The starting design was a nanobody (VHH) modelled against the chemotaxis protein CheW from Dyella. Binding was inferred throughout from predicted structures, and nothing was measured.

Target sequence: MSDTPDTLRTRYLTLILGDDLYAVPLGAVKEIRGSCASVALEGVPPYVVGRLDQPGVAAPVVDLRRRLDMPQAHAGAPSVHVLLERGKRPLVVRADAVADVVDLGIPDEPGTTEGPDARADLAWLRGAAAAADRMVLMLDVDQLVAPADRAAVDAAIAADRARAA

Starting design: EVQLVESGGGLVQPGGSLRLSCAASGFTISRGAMSWVRQAPGKGLEWIGTILIRGIPNYNPSLKSLVTISRDNSKNTLYLQMNSLRAEDTATYYCAASRYVSAHTRSGDYDYWGQGTTVTVSS

The predicted pose of the binder on its target:
């Protein structure tokens, strides 16, 4: 099918973490890598394992298992890294694997995890959607670096870039 | 053919406890998002809570100290435990499922509904 703005907004890249599927908006996906060199950062939350080691790119690397309070993968287990960009804040997520591109029929809408009824301990989760005979947990990309942590992550990246100069 | 059948309603005294059940057929609850919703007489729908595929419950903040949502995947059954019941908890209670369930909003489009079970809290 040809891609229209509405069709692209309902398409998602699915990621594997353990036995479950997670989704990020396809329109936010810029690059998928098997391995990812990263630079350790000081003063960041434990789920930020560093920044992408790439000139000109100020993207923290978020380990999704840590962000979602999941058990860690075995040492040496394969992982994938997905560069996401939505607005002006690039982000790399680490997951166990990439699965498929799916059309969930649900438009990508920012801010759905905000509001008077929003649950702060689930800020990373937008909701759940059916895809054929399985359910997919939809991530809120804008909340993967928690808002309370955003300033610290930005400052750590800025301090690291000043040292490298 | 999806069917959701609630049971366990009835008359209960104030301060009492009650566990409601929702038996599902034609739908595997471990692979879906399931919600409890209630409607008091003459009132609108009030979302109670939602359980997602990881078993992560999200509750209406005004009710979360009074309710617990759980499921038994081997019986394909959703549960609502209610404690310290008050007269204002008198309502018809529904279980519901949808293709999409937001983790954070109180409303949504539910594709499948049960018939409801009535809870009356009265002395």
């Amino acid at each position: 099918m040809s891609d229209t703005p509405d069709t692209l907004r309902t398409r998602y890249l699915t990621l594997i973490l353990g036995d479950d599927l997670y989704a990020v908006p396809l329109g936010a996906v810029k690059e998928i890598r098997g391995s990812c060199a990263s630079v350790a950062l000081e003063g960041v939350p434990p789920y930020v394992v560093g920044r992408l080691d790439q000139p000109g790119v100020a993207a923290p690397v978020v380990d999704l298992r840590r962000r979602l309070d999941m058990p860690q993968a075995h040492a040496g287990a394969p992982s994938v890294h997905v560069l996401l960009e939505r607005g002006k804040r690039p982000l790399v997520v680490r997951a166990d694997a990439v699965a498929d591109v799916v059309d969930l029929g649900i438009p990508d809408e920012p801010g759905t995890t905000e509001g008077p009824d929003a649950r702060a301990d689930l800020a990373w989760l937008r909701g759940a959607a059916a895809a054929a005979d399985r359910m997919v947990l939809m991530l809120d990309v804008d909340q993967l670096v928690a808002p309370a942590d955003r300033a610290a992550v930005d400052a750590a990246i800025a301090a690291d870039r000043a040292r490298a100069a | 053919e999806v069917q959701l059948v609630e049971s366990g309603g009835g008359l209960v005294q104030p301060g009492g406890s009650l566990r409601l059940s929702c038996a599902a057929s034609g739908f595997t609850i471990s692979r879906g998002a399931m919600s409890w919703v209630r409607q008091a007489p003459g009132k609108g729908l009030e979302w109670i809570g939602t359980i997602l595929i990881r078993g992560i419950p999200n509750y209406n903040p005004s009710l979360k100290s009074l309710v617990t949502i759980s499921r038994d995947n081997s019986k394909n059954t959703l549960y609502l435990q209610m404690n310290s019941l008050r007269a204002e908890d008198t309502a018809t209670y529904y279980c519901a499922a949808s293709r999409y369930v937001s983790a954070h909003t109180r409303s949504g489009d539910y594709d499948y509904w049960g018939q409801g079970t009535t809870v009356t809290v009265s002395s």

Residues were numbered sequentially along each chain, without an antibody scheme. The binder's CDR3 ran alongside a target strand, with Arg99, Val101 and Ala103 pairing backbone to backbone with target Ala130, Ala128 and Arg126. Binder Tyr100 covered a nonpolar patch, while His104 and Arg106 reached a target loop. In CDR2, Ile53, Arg54 and Ile56 lay across target Tyr22, Leu122, Trp124, Met135 and Leu137.

## Mutant 1

With p.Ala103Glu + p.Arg106Ser, the binder was expected to bind less tightly than the starting design. Binder Ala103 had rested against target Leu125, and binder Arg106 had formed a salt bridge with target Asp117. The mutant could not be placed reliably. A carboxylate beside leucine may have been unfavorable, but neither substitution was tested alone.

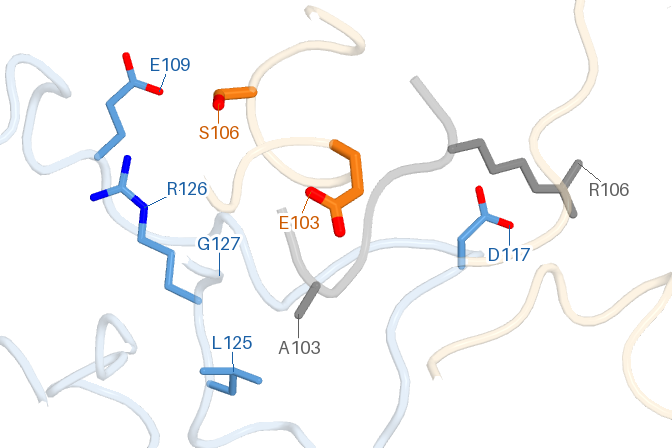
Overlay of p.Ala103Glu + p.Arg106Ser on the earlier pose, with old side chains gray, new ones orange and target residues, including Asp117, Leu125 and Arg126, blue. The close-ups each come from a single predicted structure, whose polar contacts are dashed; a bond that most other predictions lack is treated as absent in the text.

## Mutant 2

Following p.Arg99Lys + p.His104Gly, the binder was predicted to hold the target less tightly. Binder Arg99 had lain against target Ala130, and binder His104 had hydrogen-bonded to the target backbone at Arg119, Leu122 and Leu125. No dependable pose emerged. Lysine preserved the charge, whereas glycine removed a whole side chain, making it the likelier cause.

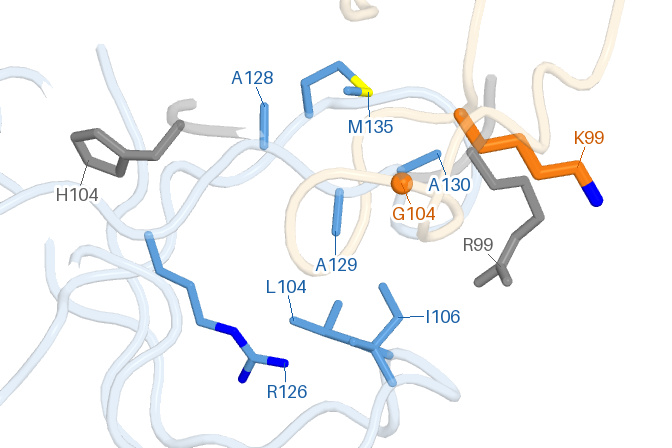
Overlay of p.Arg99Lys + p.His104Gly on the earlier pose, near target Arg126, Ala128 and Ala130.

## Mutant 3

Computed against the starting design, p.His104Gly alone was negative for binding. Besides its hydrogen bonds, the binder's imidazole had made contact with target Thr113, Ala118, Arg119 and Leu122. Without it the binding mode became uncertain, suggesting that the ring helped anchor CDR3 or that glycine left the loop too flexible.

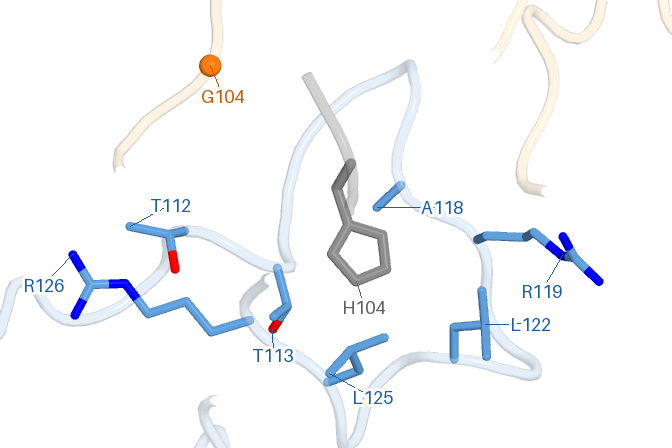
Overlay of p.His104Gly on the earlier pose, near target Thr113, Arg119, Leu122 and Leu125.

## Mutant 4

For predicted binding to the target, p.Tyr100Trp + p.His104Gly was harmful. Binder Tyr100 had covered target Ile106, Gly127, Ala128, Ala129 and Met138, but the mutant had no well-defined placement. The larger ring did not compensate for the missing histidine, and its own effect remained unknown.

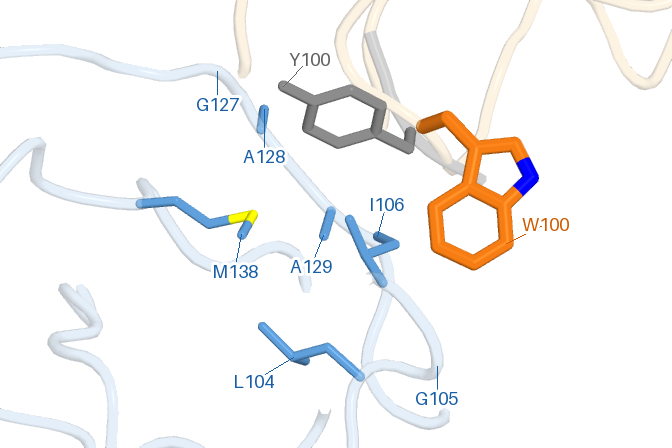
Overlay of p.Tyr100Trp on the earlier pose, near target Ile106, Ala129 and Met138.

## Mutant 5

Modelled binding worsened with p.Tyr100Gly + p.His104Arg. Glycine removed the ring that had covered target Ile106 and Met138, and arginine put a long, charged side chain where histidine had met the target backbone. Either could have accounted for the result, as no reliable complex was obtained.

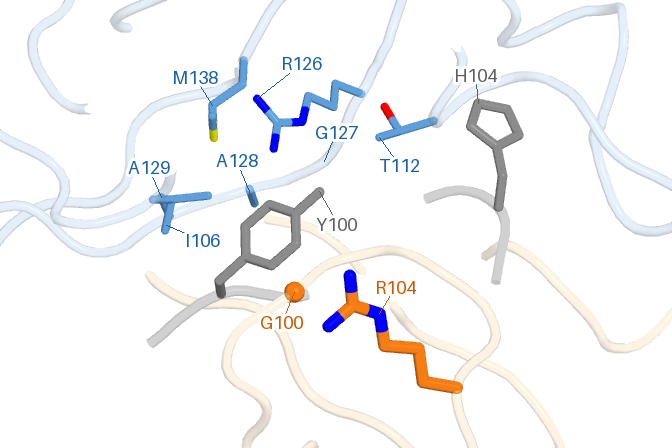
Overlay of p.Tyr100Gly + p.His104Arg on the earlier pose, near target Ile106, Arg126 and Met138.

## Mutant 6

With p.Gly32Ser, weaker binding was expected. Binder Gly32, in CDR1, had only grazed target Met135, and the mutant could not be positioned with confidence. So slight a contact did not explain the loss, although the site may have needed glycine's small size or backbone freedom.

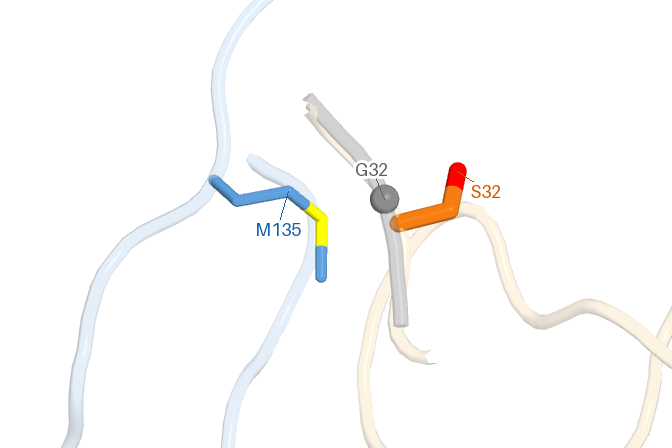
Overlay of p.Gly32Ser on the earlier pose, beside target Met135.

## Mutant 7

Following p.Tyr100Val + p.Arg106Leu, the binder was predicted to bind less tightly. Valine probably could not span the patch that tyrosine had covered, from target Ile106 to Met138, and leucine could not form a salt bridge with target Asp117. The pose was uncertain and the effects were inseparable. The starting design remained the best design so far.

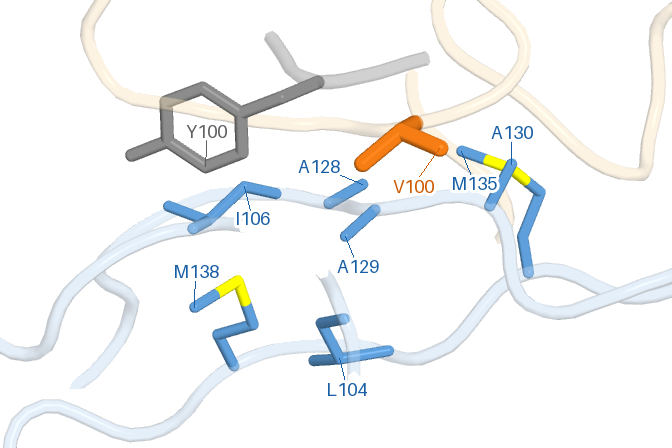
Overlay of p.Tyr100Val on the earlier pose, near target Ile106, Ala129 and Met138.

## Mutant 8

Computed against the starting design, p.Pro57Thr was strongly positive for binding and was carried forward. This CDR2 position kept its backbone hydrogen bond to target Arg119, and the differences arose elsewhere. Binder Ile53 gained contact with target Asp20. Binder Arg54 left target Leu137, hydrogen-bonded to Tyr22 and met Met70, while binder Tyr100 lost contact with target Gly127. Removing proline's backbone constraint may have let CDR2 settle more favorably.

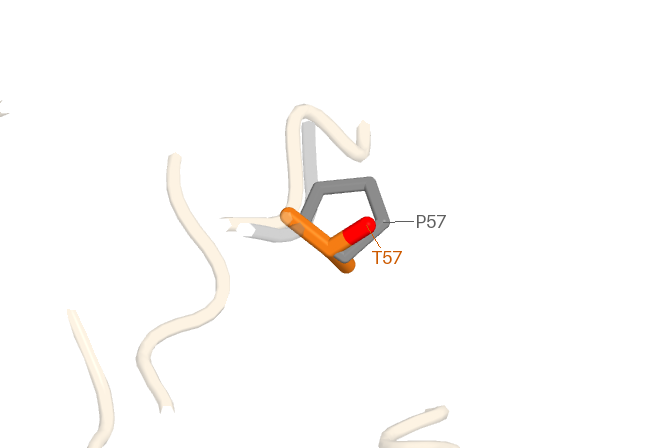
Close-up of p.Pro57Thr, with no target residue near enough to be drawn.

## Mutant 9

For predicted binding, p.Val101Gly + p.Ser102Ile was very harmful relative to the Thr57 design. Binder Val101 had paired with the backbone of target Ala128, and binder Ser102 had lightly brushed target Arg126 and Gly127. No trustworthy pose remained. Glycine may have loosened the paired segment, or isoleucine may have crowded it.

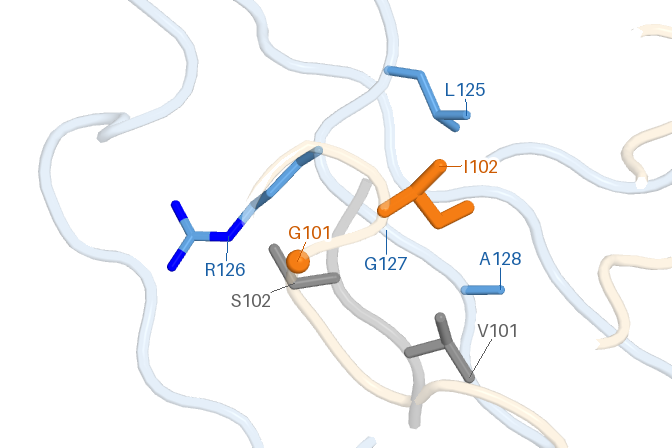
Close-up of p.Val101Gly + p.Ser102Ile, with target Leu125, Arg126, Gly127 and Ala128.

## Mutant 10

Modelled binding worsened with p.Ile53Lys + p.His104Leu. Binder Lys53 formed a salt bridge with target Asp20 and still touched Met135, but lacked isoleucine's contact with Leu137. Binder Leu104 met only target Thr113, giving up histidine's packing and its hydrogen bonds to the target loop. The new charge pair apparently did not offset these combined losses.

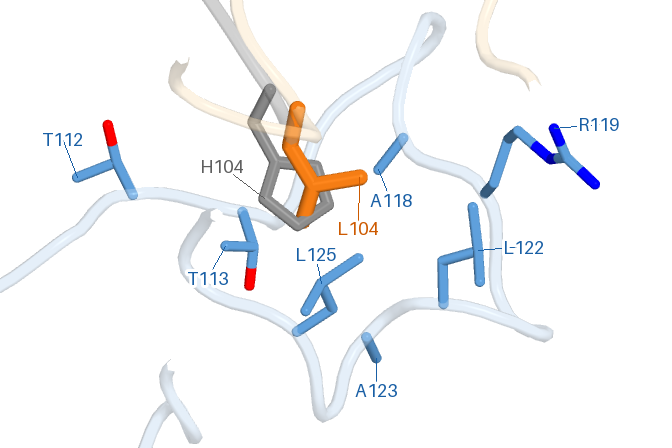
Close-up of p.His104Leu, with target Thr113, Arg119, Leu122 and Leu125.

## Mutant 11

With p.Val101Leu, the binder was expected to bind less tightly. The backbone hydrogen bond to target Ala128 persisted, and binder Tyr100 regained contact with target Gly127, so the contacts did not explain the decline. Beta-branched valine may have supported an extended backbone better than either leucine or glycine.

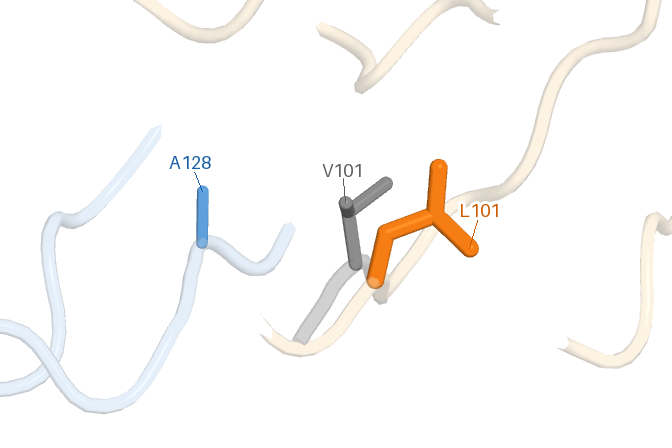
Close-up of p.Val101Leu, with target Ala128.

## Mutant 12

Following p.Ile56Arg + p.Arg99Leu, the binder was predicted to bind far less tightly. Binder Ile56 had nestled against target Leu122 and Trp124, and binder Arg99 had paired with target Ala130. The mutant lacked a credible placement. A charge on that hydrophobic patch was a plausible cause, although the leucine could also have contributed.

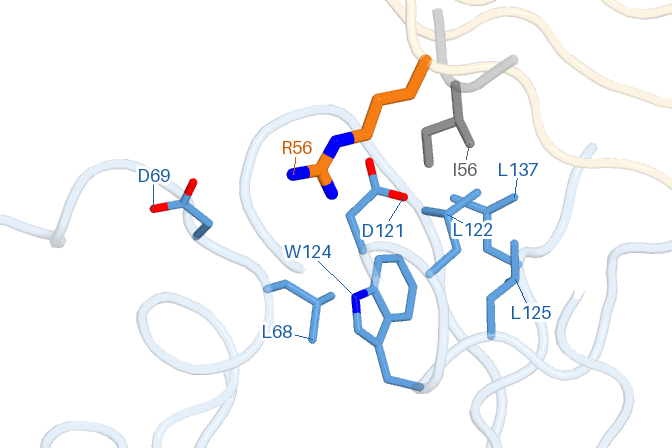
Close-up of p.Ile56Arg, with target Leu122, Trp124, Leu125 and Leu137.

## Mutant 13

Computed against the best design so far, p.Ser98Asn + p.Arg106Gly was strongly positive for binding, and both substitutions were retained alongside Thr57. Binder Ser98 had made no stable contact, whereas Asn98 just reached target Met135. Binder Gly106 gave up the backbone hydrogen bond that Arg106 had made to target Asp117 in the Thr57 design. In CDR2, Leu52 and Asn58 gained packing against target Leu137 and Leu122, respectively, while Arg54 lost a hydrogen bond to the backbone of target Leu68. The benefit may have come from a reseating of the binder, and could not be assigned to either substitution.

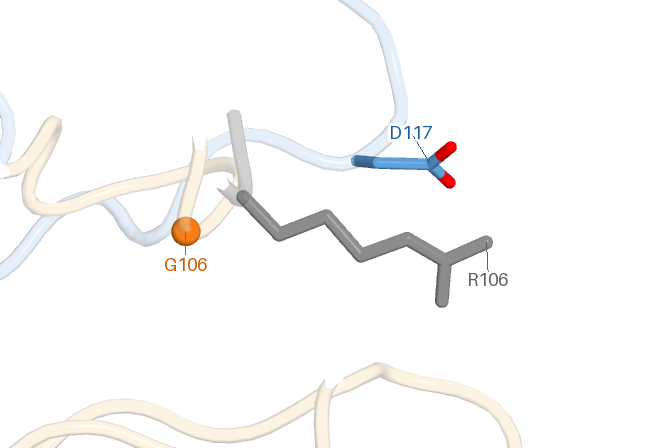
Close-up of p.Arg106Gly, with target Asp117.

## Mutant 14

For predicted binding, p.Leu52Val + p.Asn58Phe was beneficial, and this mutant became the best design so far. Binder Val52 preserved leucine's contacts with target Ala128 and Leu137. Binder Phe58 lay against target Leu125, replacing asparagine's hydrogen bond to Arg119 and contact with Leu122. Binder Ala33 gained contact with target Met135, and binder Arg54 recovered its bond to target Leu68. Meanwhile, binder Ile56 parted from target Leu125, and binder His104 from target Leu122. An aromatic ring plausibly suited this leucine-rich surface, though its effect was not isolated.

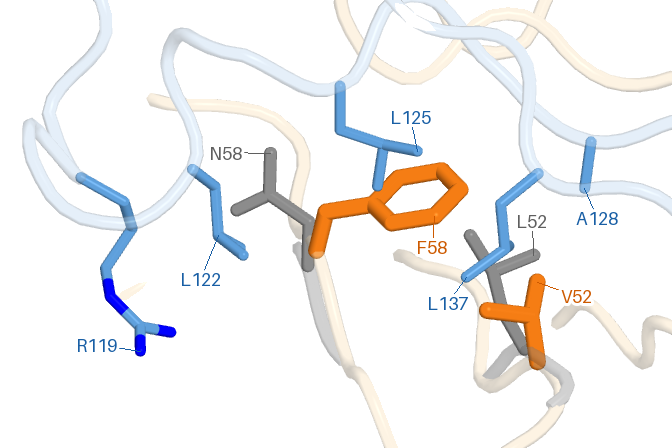
Close-up of p.Leu52Val + p.Asn58Phe, with target Arg119, Leu122, Leu125, Ala128 and Leu137.

## Mutant 15

Modelled binding worsened with p.Arg54Asn + p.Ala103Val. Binder Arg54 had contacted target Asp20 and Met70 and hydrogen-bonded to Tyr22 and the Leu68 backbone. The shorter asparagine only skimmed target Asp20, Tyr22 and Leu137. Binder Val103 kept alanine's interactions and added packing against target Arg126, so the loss of arginine's reach seemed the likelier cause.

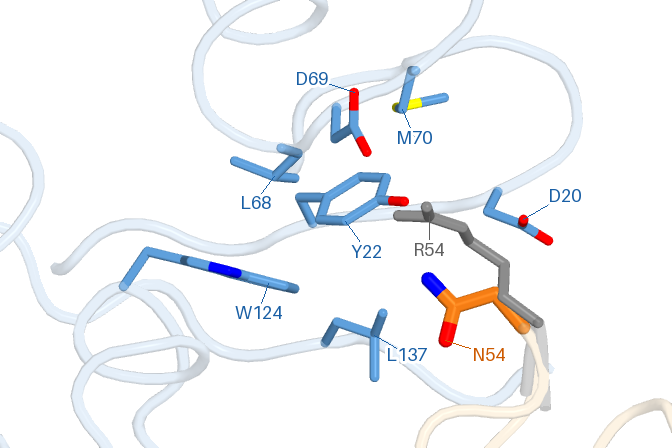
Close-up of p.Arg54Asn, with target Asp20, Tyr22, Leu68 and Met70.

## Final design and target preferences

The best design overall was mutant 14, carrying p.Leu52Val + p.Pro57Thr + p.Asn58Phe + p.Ser98Asn + p.Arg106Gly. Its interface was modelled with confidence, and its predicted binding was far better than that of the starting design.

Final design: EVQLVESGGGLVQPGGSLRLSCAASGFTISRGAMSWVRQAPGKGLEWIGTIVIRGITFYNPSLKSLVTISRDNSKNTLYLQMNSLRAEDTATYYCAANRYVSAHTGSGDYDYWGQGTTVTVSS

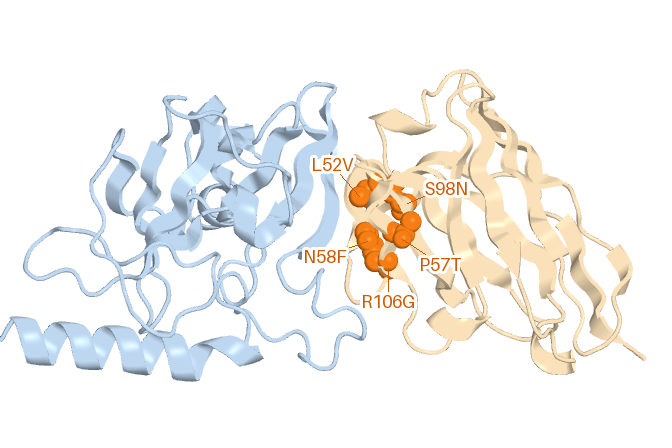
The whole final complex, with the target pale blue, the binder pale orange and side chains that differ from the start as orange spheres.

The predictions favored a CDR3 whose positions 99, 101 and 103 paired with the target strand from Arg126 to Ala130, with valine preferred to leucine at 101. Binder Tyr100 covered target Ile106, Ala129 and Met138, although it was never varied alone. Every mutant lacking binder His104 fared worse, even though that residue ultimately contacted only target Thr113.

In CDR2, the favored design placed hydrophobic side chains at 52, 53, 56 and 58 over target Leu122, Trp124, Leu125, Met135 and Leu137, and a long hydrogen-bond donor at 54 toward target Tyr22 and Leu68. Threonine in place of proline at binder position 57 gave the clearest single gain. Binder Asn98 and Gly106 were favored as a pair, and the salt bridge to target Asp117 was dispensable. The predictions argued against serine at binder position 32 and, on the weaker evidence of paired substitutions, against charges at 53, 56 or 103, a short side chain at 54 or 100, and glycine within the strand-pairing segment.